The target was BPL/LPL catalytic domain-containing protein.

Target sequence: MIITTIKPYSLEEIKKLKEEFGLYIKTVIDIKKKICSAGMKLHFEGEQILISQESDQINIWGGGVDLQTKTIDFNAIINIRPRDNNRTNVIQDPKIQVEYEKLTKHFFKEIL

Starting antibody, VH and VL, each numbered sequentially along its own chain: VH: EVQLQQSGPVLVKPGASVKISCKASGYNLDNYVMHWVRQSNGKSLEWIGRIVPLLDKPSYKHNFKDKASLTVDKSSSTAYMELHSLTSEDSAVYYCARFDFDYWGQGTTLTVSS VL: QAVVTQESALTTSPGETVTLTCRSSTGLRKTSYRVNWVQEKPDHLFTGLIAGTSERLPGVPARFSGSLIGDKAALTITGAQTEDEAIYFCALWKKGLYVFGGGTKLTVL

Predicted starting complex, target first:
């Protein structure tokens, strides 16, 4: 179950995500339009949903939330884009990583 | 199974307005752009516009900006197109279609007759 | 505005390879356009075939493929079948707008 939103996730939505995926929730964020998809088996699925809403791929980045440690993860295979100077699955640009972290905290503010 | 179910055929007089519905099932309406397209006389397709349901944000081809109004009701998973100031030249079959045009409604025949 | 042109009609036979083309009056640049292909069968049955110029949509038979050939988008049917008799539309995405071609009537004899 993928939940896509422009508002912080509710406790009920986070509960549903936790029931399906356990303590690690994958996220994909359009950092320009500030849209978040959460609760996918593969980050590619979240990326495709954002593209289906006219997000530009250059603004789409992936990561996750560890619900046990309450930490933010910046790893996703969709982050690998050598032509944009991201050569690993980690978000490498510090400005992008800061924005991704800020948005993740906003969307999951009920539990972070 | 993804389905787009449109409202039934409409016969109206010139100058009227009509609202066509498109009920989405088998997926989350908020996740996909919804397009609206018309086909006149079984010929070419005209793209009217699209709505981003999550953002409630429509956009229209220039010649339809004053003709069409696109909305969504997220609670009923239904997209709507209202057509204004109808003339006989607006007689056509109107379709909703999901992003990438992968799934289409069955069409709504609009007849504008004097 | 861009004008999108397709062949009005093509005829093929079962087992043959046929290519339908889609051309923009403003030209197709490799990174500027996304091309969709849609099939209309009798009784107004519309189905998507190709998105993103070359991505086959789920459930679409492998004989359908999309590509760019020079300055044209192409839909190729490798080993046409009688049920492929239909009208095929291309749609070009640019700057938040779609423009449909006039459609190609494919006859399979």
């Amino acid at each position: 179950m993928i939940i896509t939103t422009i508002k912080p996730y509710s406790l009920e939505e986070i509960k549903k995500l936790k029931e399906e995926f356990g303590l690690y929730i994958k996220t994909v964020i359009d950092i320009k339009k500030k849209i978040c998809s959460a609760g996918m088996k593969l980050h590619f699925e979240g990326e495709q949903i954002l593209i289906s809403q006219e997000s530009d791929q250059i603004n789409i980045w992936g990561g996750g939330v560890d619900l046990q440690t309450k930490t933010i993860d910046f790893n996703a295979i969709i982050n690998i884009r050598p032509r944009d100077n991201n050569r690993t699955n980690v978000i490498q640009d510090p400005k992008i990583q800061v924005e991704y972290e800020k948005l993740t905290k906003h969307f999951f503010k009920e539990i972070l | 199974e993804v389905q787009l179910q449109q409202s039934g055929p409409v016969l109206v007089k010139p100058g009227a307005s009509v609202k066509i519905s498109c009920k989405a099932s088998g997926y989350n309406l908020d996740n996909y752009v919804m397009h609206w397209v018309r086909q006149s006389n079984g010929k070419s397709l005209e793209w009217i516009g699209r709505i981003v349901p999550l953002l409630d944000k429509p956009s229209y081809k220039h010649n339809f900006k004053d003709k069409a109004s696109l909305t969504v009701d997220k609670s009923s998973s239904t997209a709507y197109m209202e057509l204004h100031s109808l003339t006989s030249e607006d007689s056509a079959v109107y379709y909703c279609a999901r992003f990438d045009f992968d799934y289409w409604g069955q069409g709504t025949t609009l007849t504008v007759s004097s | 505005q861009a004008v999108v042109t397709q062949e009005s009609a093509l005829t093929t036979s079962p087992g043959e390879t046929v290519t339908l083309t889609c051309r923009s009056s403003t030209g197709l640049r490799k990174t500027s356009y996304r091309v969709n292909w849609v099939q209309e069968k009798p009784d107004h049955l519309f189905t998507g075939l190709i998105a993103g110029t070359s991505e086959r949509l789920p459930g679409v038979p492998a004989r359908f493929s999309g590509s760019l050939i020079g300055d044209k988008a192409a839909l190729t049917i490798t080993g046409a079948q009688t049920e492929d008799e239909a009208i095929y539309f291309c749609a070009l995405w640019k700057k938040g707008l779609y423009v449909f071609g006039g459609g190609t009537k494919l006859t399979v004899l």

Every structure and every verdict on binding below was computed from a modelled interface, not measured.

## Candidate 1: VH Arg50Tyr/Leu54Phe

Binding affinity following VH Arg50Tyr/Leu54Phe was predicted to turn out much lower. The current lead, here the starting antibody, was kept.

Both positions lie in CDR-H2. In the lead, Arg50 formed a salt bridge with the target's Glu54, while Leu54 sat against the target's Thr4, Thr5, Ile6 and Gln53. With both replaced, the model gave no dependable placement for either new side chain. A likely factor was charge: tyrosine cannot supply the positive partner that Glu54 had in arginine. The larger phenylalanine may also have fitted poorly, but the pair was not separated.

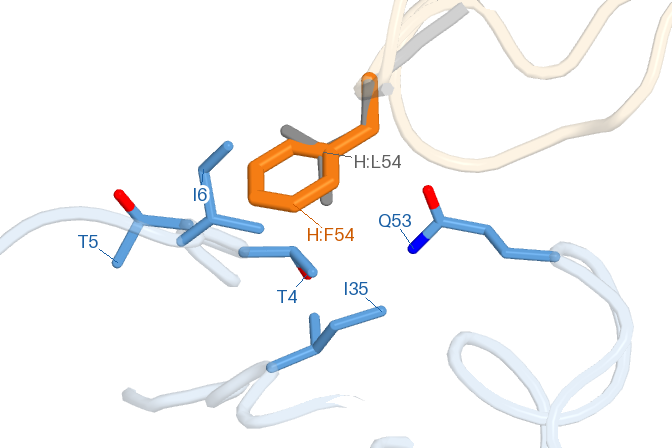
VH Leu54Phe laid onto the earlier design's pose, old side chain in gray and new one in orange, with target residues Thr4, Thr5, Ile6, Ile35 and Gln53 in blue. These views use one predicted model apiece and draw its polar contacts as dashes; the text goes by what most predictions agree on, which may be fewer bonds.

## Candidate 2: VH Asn31Gln/Tyr32His

VH Asn31Gln/Tyr32His was predicted to render the binder far less potent than the current lead, which stayed in place.

These neighbours sit in CDR-H1. Asn31 had hydrogen-bonded to the target's Thr4 and rested on Ile49; Tyr32 had lain against Ser52. Neither replacement was placed with confidence. Glutamine keeps asparagine's amide but is longer, so size may have mattered at 31, while histidine is a smaller, more polar ring than tyrosine. Which substitution did more harm could not be told.

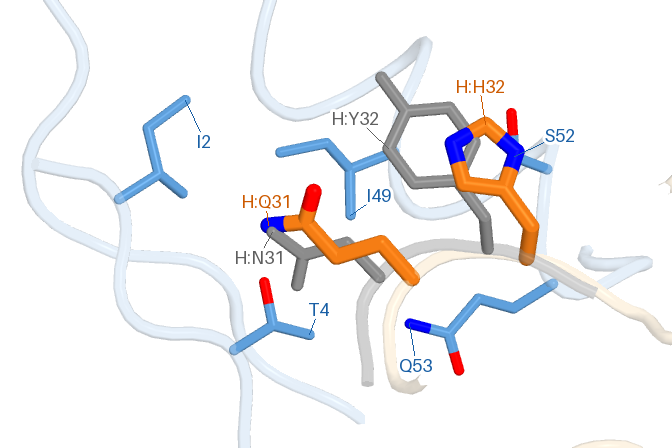
VH Asn31Gln and Tyr32His near target residues Ile2, Thr4, Ile49, Ser52 and Gln53.

## Candidate 3: VH Tyr32Gln/Phe99Lys

The thing to know about VH Tyr32Gln/Phe99Lys was that it was expected to weaken the interaction with the target severely. The current lead did not change.

Phe99, in CDR-H3, had covered the target's Ile51 and Ser52, and Tyr32 had also leaned on Ser52. The substitutions removed both aromatic rings, and the model could not settle the new side chains. A charged lysine is a poor substitute for phenylalanine beside a greasy isoleucine, which probably contributed, though the loss belongs to the pair.

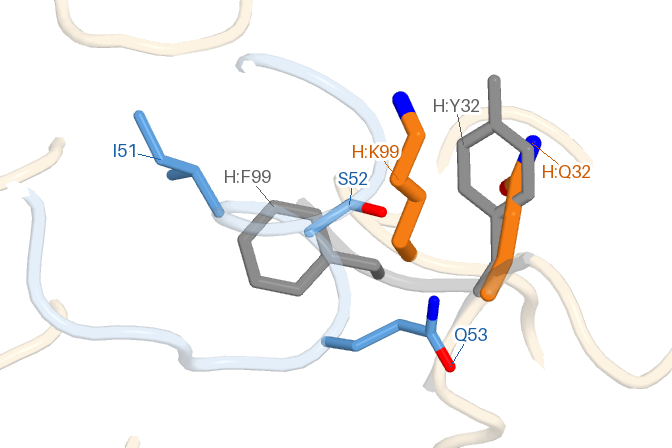
VH Phe99Lys and Tyr32Gln near target residues Ile51, Ser52 and Gln53.

## Candidate 4: VH Val33Thr/Arg50Asn

Comment attached to VH Val33Thr/Arg50Asn: predicted to hurt binding, plainly rather than drastically. The current lead was retained.

Val33, in CDR-H1, had paired backbone to backbone with the target's Ser52 and packed against Gln53 and Glu54. Arg50 had held its salt bridge with Glu54. No trustworthy contacts were modelled for threonine or asparagine. Asparagine is polar but uncharged, so the lost charge pairing offers a reasonable partial explanation. Threonine's own share remained unknown.

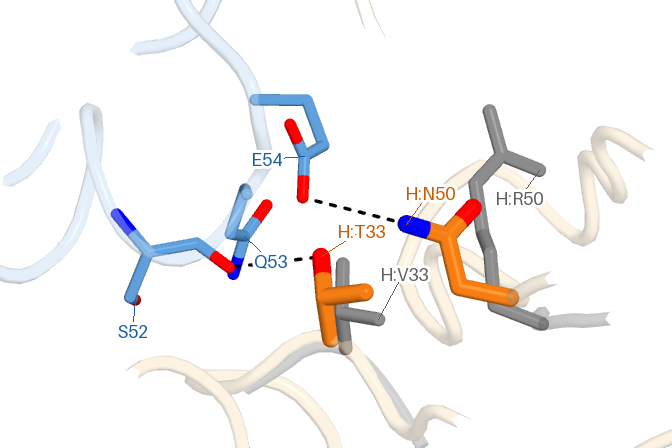
VH Val33Thr and Arg50Asn near target residues Ser52, Gln53 and Glu54.

## Candidate 5: VH Val52Leu/VL Glu55Asn

VH Val52Leu/VL Glu55Asn: a better binder, by prediction. This candidate became the current lead.

In CDR-H2, Val52 had only grazed the target's Gln53 and Glu54; Leu52 packed firmly on them. VL residue 55, in CDR-L2, had no steady target contact before or after. Elsewhere in VH, the side chains of Asn28 and Asn31 gained hydrogen bonds to the backbone of the target's Ile2, and the backbone of Asp30 gained one to Gln53. In exchange, Tyr32 left Ser52, and Val33 lost its backbone pairing with Ser52 and its packing on Gln53. Leucine's greater bulk probably helped fill the space at 52, but the substitutions were made together and the gain cannot be assigned to one.

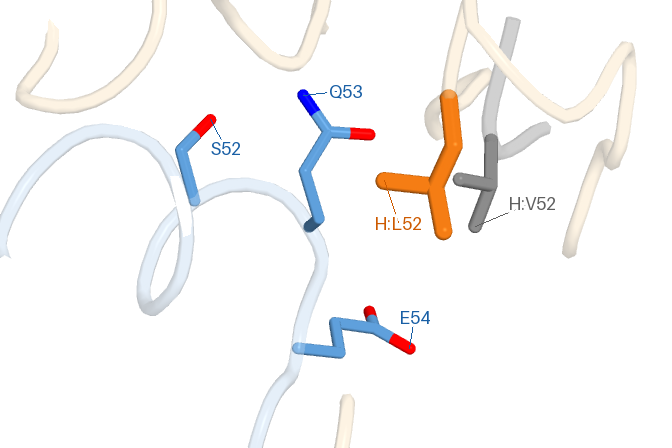
VH Val52Leu near target residues Ser52, Gln53 and Glu54.

## Candidate 6: VH Asp30Ser/Tyr32Ile

There was reason to expect, from the model, that VH Asp30Ser/Tyr32Ile would make binding to the target far weaker. The current lead, with Leu52 and VL Asn55, was kept.

In that lead, Tyr32 packed on the target's Ile49, and Asp30 bonded to Gln53 through its backbone. Neither was replaced by a confidently modelled contact. Isoleucine is greasy but lacks an aromatic ring, which may have cost packing at Ile49. The contacts do not show why the side chain at 30 should matter, since the bond there came from the backbone.

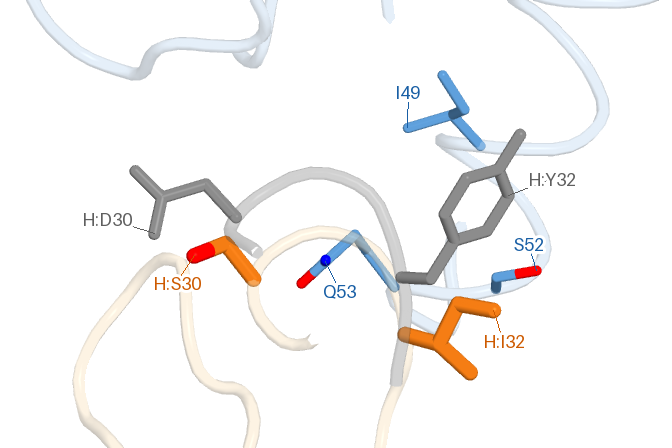
VH Tyr32Ile and Asp30Ser near target residues Ile49, Ser52 and Gln53.

## Candidate 7: VH Asn31Arg

Predicted binding affinity following VH Asn31Arg turned out much lower, and the current lead stood.

This substitution was made alone, so the predicted loss is its own. Asn31 was closely engaged: its side chain hydrogen-bonded to the backbone of the target's Ile2, it also bonded to Thr4 and packed on Ile49, and its backbone bonded to Gln53. Arginine had no reliable pose. It is much longer than asparagine and carries a charge, and a site shaped around a compact, neutral side chain probably could not accommodate it.

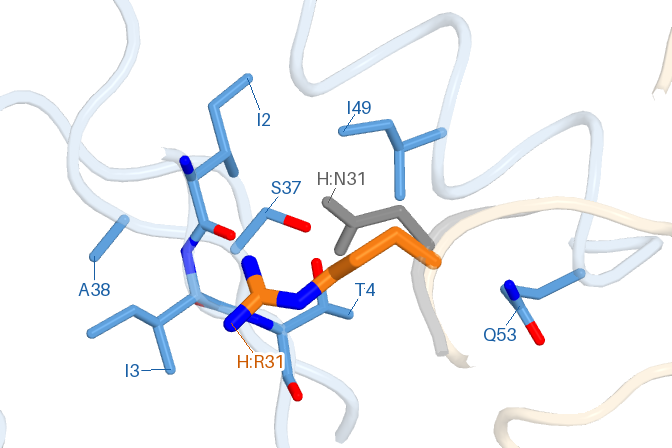
VH Asn31Arg laid onto the earlier design's pose, with target residues Ile2, Ile3, Thr4, Ser37, Ala38, Ile49 and Gln53.

## Candidate 8: VH Asp30Tyr/Asn31Ser

VH Asp30Tyr/Asn31Ser was predicted to render the binder far less potent than the current lead, so nothing was carried forward.

The same stretch of CDR-H1 was altered again, this time with a large ring at 30 and a small hydroxyl side chain at 31. The lead's bonds from Asn31 to the target's Ile2 and Thr4 were not confidently replaced, nor was the backbone bond from position 30 to Gln53. Serine is polar but shorter than asparagine and has no amide, so it may have failed to reach the same partners. The effect of Tyr30 could not be separated.

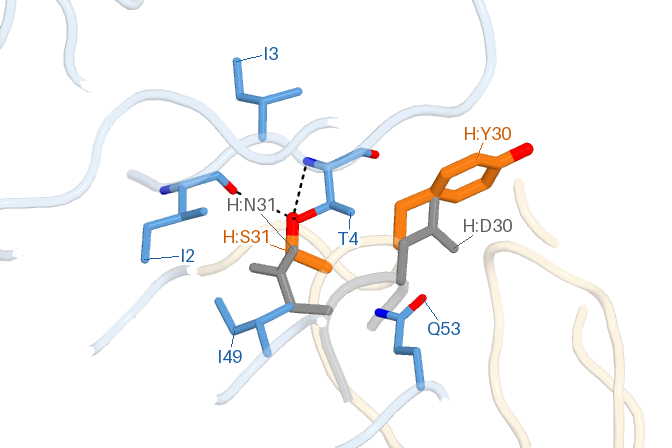
VH Asn31Ser and Asp30Tyr near target residues Ile2, Ile3, Thr4, Ile49 and Gln53.

## Candidate 9: VH Leu55Ile/VL Gly96Lys

The thing to know about VH Leu55Ile/VL Gly96Lys was that it was predicted to strengthen the interaction with the target. It became the current lead.

At the tip of CDR-H2, Leu55 had packed on the target's Ile6, and Ile55 did the same, one greasy side chain replacing another of equal size. In CDR-L3, Gly96 had made no steady contact; Lys96 came just within reach of Glu54. The positive charge near an acidic residue is a plausible source of the gain, but the contact was faint and the substitutions were not tested apart.

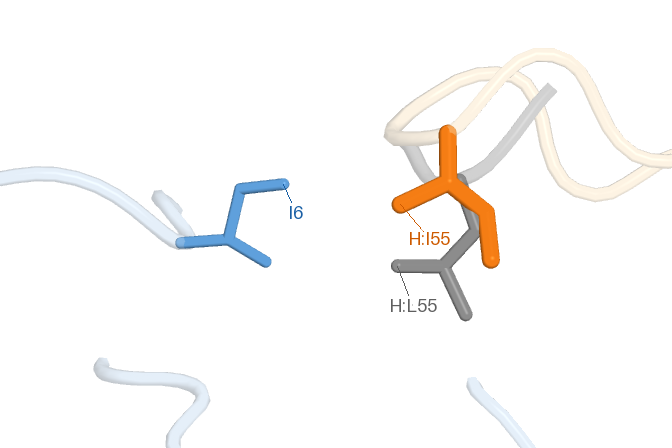
VH Leu55Ile near target residue Ile6.

## Candidate 10: VH Tyr32Phe

Comment attached to VH Tyr32Phe: predicted to help binding. It was taken forward as the current lead.

As the only substitution, it can be credited with the predicted gain. The two side chains differ by a single hydroxyl group. Phe32 kept the packing on the target's Ile49, and nearby Asn28 additionally settled against Met1. The likely reason is polarity: against isoleucine, the ring appeared useful and the hydroxyl dispensable.

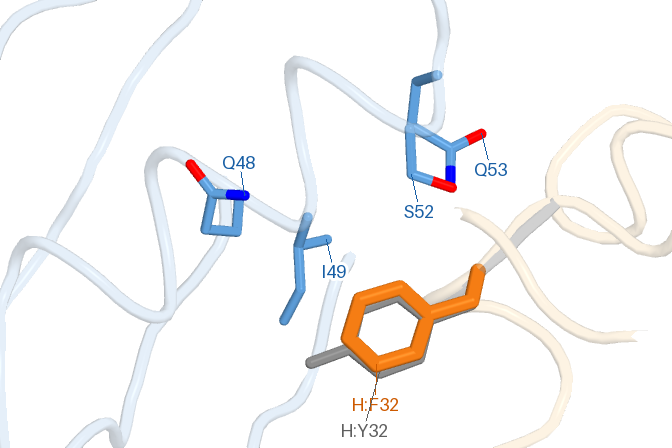
VH Tyr32Phe near target residues Gln48, Ile49, Ser52 and Gln53.

## Candidate 11: VH Asp30Gly/Asn31Phe

VH Asp30Gly/Asn31Phe: a much worse binder, by prediction. The current lead, now carrying Phe32, was unchanged.

This time the contacts could be followed. Gly30 and Phe31 both kept backbone hydrogen bonds to the target's Gln53, and Phe31 still packed on Ile49. What went missing were the bonds from residue 31 to Ile2 and Thr4. Asn28 also lost its contacts with Met1 and Ile2, and Val33 its backbone bond to Ser52. Phenylalanine cannot form asparagine's side-chain hydrogen bonds, so grease alone was probably not enough at 31.

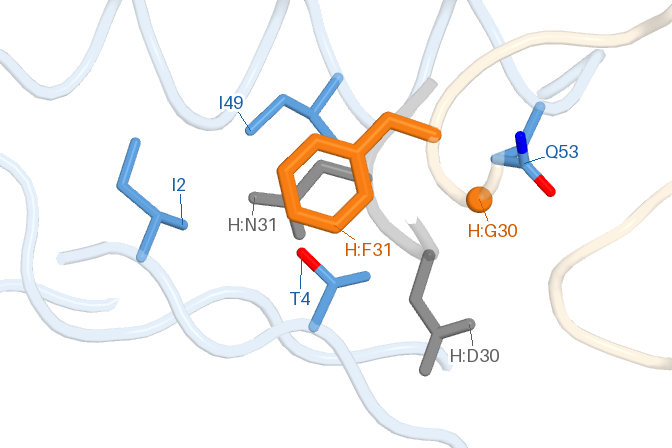
VH Asn31Phe and Asp30Gly near target residues Ile2, Thr4, Ile49 and Gln53.

## Candidate 12: VH Arg50Pro/Phe99Ile

There was reason to expect, on the computed evidence, that VH Arg50Pro/Phe99Ile would make binding to the target far weaker. The current lead remained.

Arg50 still held the target's Glu54 by a salt bridge, and Phe99 now covered Gln48 as well as Ile51 and Ser52. Neither substitute was modelled in a dependable position. Proline has no charge to offer Glu54, and isoleucine has no ring to spread over the surface beneath residue 99. Either loss could have contributed.

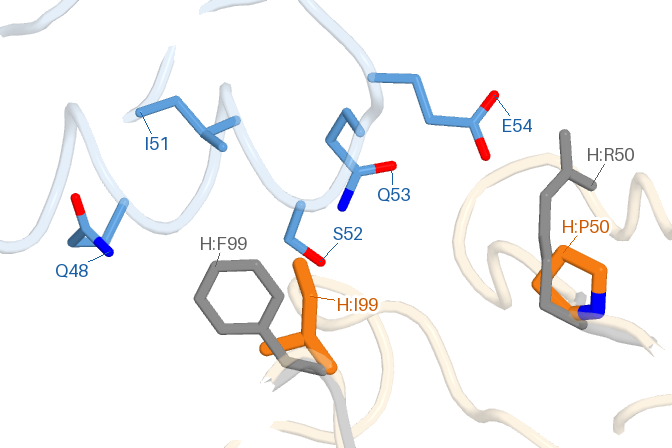
VH Phe99Ile and Arg50Pro laid onto the earlier design's pose, with target residues Gln48, Ile51, Ser52, Gln53 and Glu54.

## Candidate 13: VH Phe32Ile/Leu52Arg

Predicted binding affinity following VH Phe32Ile/Leu52Arg turned out much lower. The current lead was kept.

Ile32 moved from the target's Ile49 to Ser52. Arg52 still packed on Glu54 and hydrogen-bonded to the backbone of Gln53, but it lay close to Lys33, another positive charge. Val33 regained its backbone pairing with Ser52 and packed on Glu54, while Asn28 lost Met1 and Ile2, and Asn31 lost Ile2. Repulsion between Arg52 and Lys33 probably offset some of the new contacts.

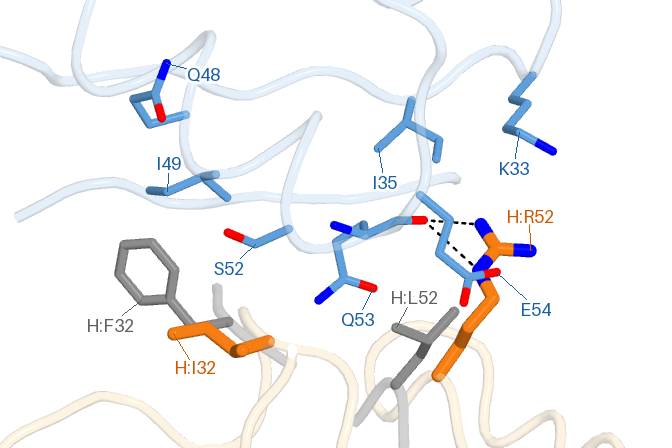
VH Leu52Arg and Phe32Ile near target residues Lys33, Ile35, Gln48, Ile49, Ser52, Gln53 and Glu54.

## Candidate 14: VH Asp30Thr/Phe99Leu

VH Asp30Thr/Phe99Leu was predicted to render the binder far less potent than the current lead, which held its place.

Leucine is greasy like phenylalanine but has no aromatic ring, and it was given no firm position over the target's Gln48, Ile51 and Ser52. The missing ring may explain part of the drop. Threonine at 30 also went unplaced; because Asp30 had used its backbone to reach Gln53, the contacts again leave the role of that side chain open.

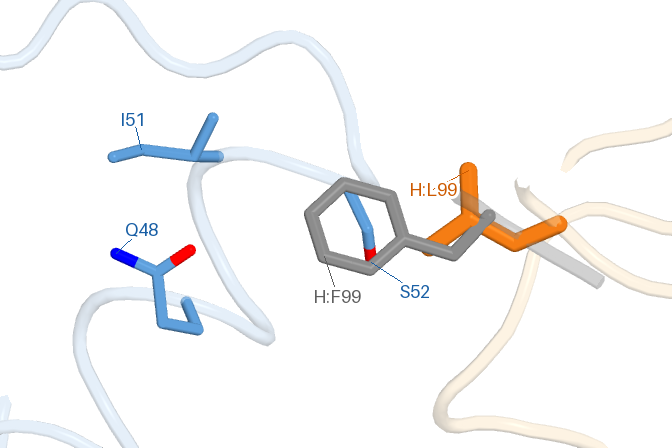
VH Phe99Leu near target residues Gln48, Ile51 and Ser52.

## Candidate 15: VH Phe32Val/Phe99Tyr

The thing to know about VH Phe32Val/Phe99Tyr was that it was predicted to weaken the interaction with the target greatly. The current lead was not replaced.

Val32 was smaller than Phe32 and had no ring to set against the target's Ile49. Tyr99 kept the ring but added a hydroxyl. Neither could be placed with confidence. Lost bulk at 32 is one probable cause; whether the hydroxyl at 99 did harm of its own was left unresolved.

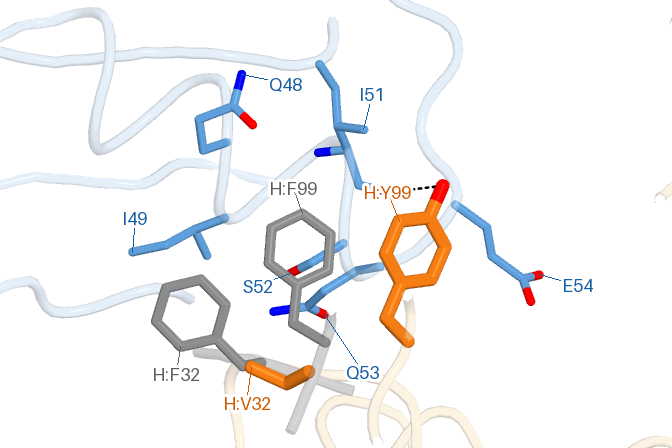
VH Phe99Tyr and Phe32Val near target residues Gln48, Ile49, Ile51, Ser52, Gln53 and Glu54.

## Candidate 16: VH Phe99Met

Comment attached to VH Phe99Met: predicted to hurt binding badly. The current lead stayed.

Here position 99 was changed alone, so the predicted loss belongs to it. Methionine is greasy and fairly large, yet it found no reliable pose over the target's Gln48, Ile51 and Ser52. Its flexible chain lacks phenylalanine's flat aromatic face, which is the likeliest reason.

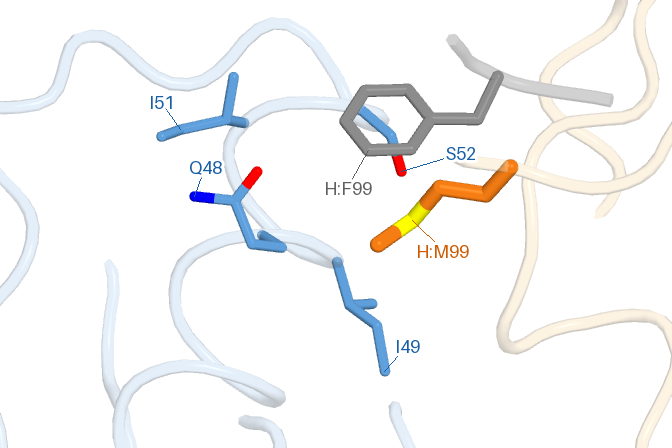
VH Phe99Met near target residues Gln48, Ile49, Ile51 and Ser52.

## The overall best

The best design was the lead established by candidate 10. It carried VH Tyr32Phe/Val52Leu/Leu55Ile and VL Glu55Asn/Gly96Lys, and was predicted to bind far more strongly than the starting antibody. In its final model, VL Lys96 formed a salt bridge with the target's Glu54, though it also sat near the like-charged Lys33.

Final antibody, VH and VL: VH: EVQLQQSGPVLVKPGASVKISCKASGYNLDNFVMHWVRQSNGKSLEWIGRILPLIDKPSYKHNFKDKASLTVDKSSSTAYMELHSLTSEDSAVYYCARFDFDYWGQGTTLTVSS VL: QAVVTQESALTTSPGETVTLTCRSSTGLRKTSYRVNWVQEKPDHLFTGLIAGTSNRLPGVPARFSGSLIGDKAALTITGAQTEDEAIYFCALWKKKLYVFGGGTKLTVL

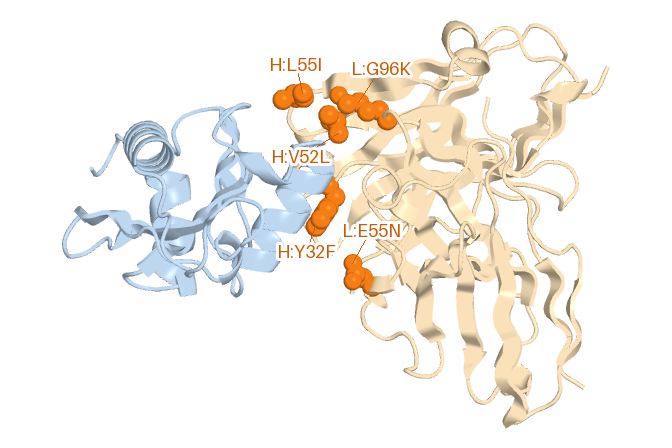
The whole final complex, target in pale blue and binder in pale orange, with the side chains that differ from the start shown as orange spheres.

## What this target wants from a binder

The predictions favored a binder led by VH, with greasy side chains set among a few well-placed polar and charged ones.

Position 99 called for phenylalanine over the target's Gln48, Ile51 and Ser52. Methionine failed there alone; lysine, isoleucine, leucine and tyrosine failed in company. Position 32 favored phenylalanine against Ile49, and smaller or more polar replacements appeared only in losing pairs.

Position 31 favored asparagine, compact and able to hydrogen-bond to Ile2 and Thr4. Arginine was predicted to be harmful by itself, and glutamine, serine and phenylalanine fared no better in pairs. Asp30 is best left alone, although every change there was paired and its contact came from the backbone.

At 50, a positive charge facing Glu54 looked valuable; every uncharged replacement lost, always with a partner. At 52, leucine was favored over valine, with some doubt, and arginine risked crowding Lys33. Greasy side chains suited 54 and 55, where leucine and isoleucine served. VL Lys96 may add a second attraction to Glu54, but its separate worth was never isolated.

The things to avoid, then, are uncharged residues facing Glu54, added positive charge near Lys33, and the loss of the aromatic ring at 99.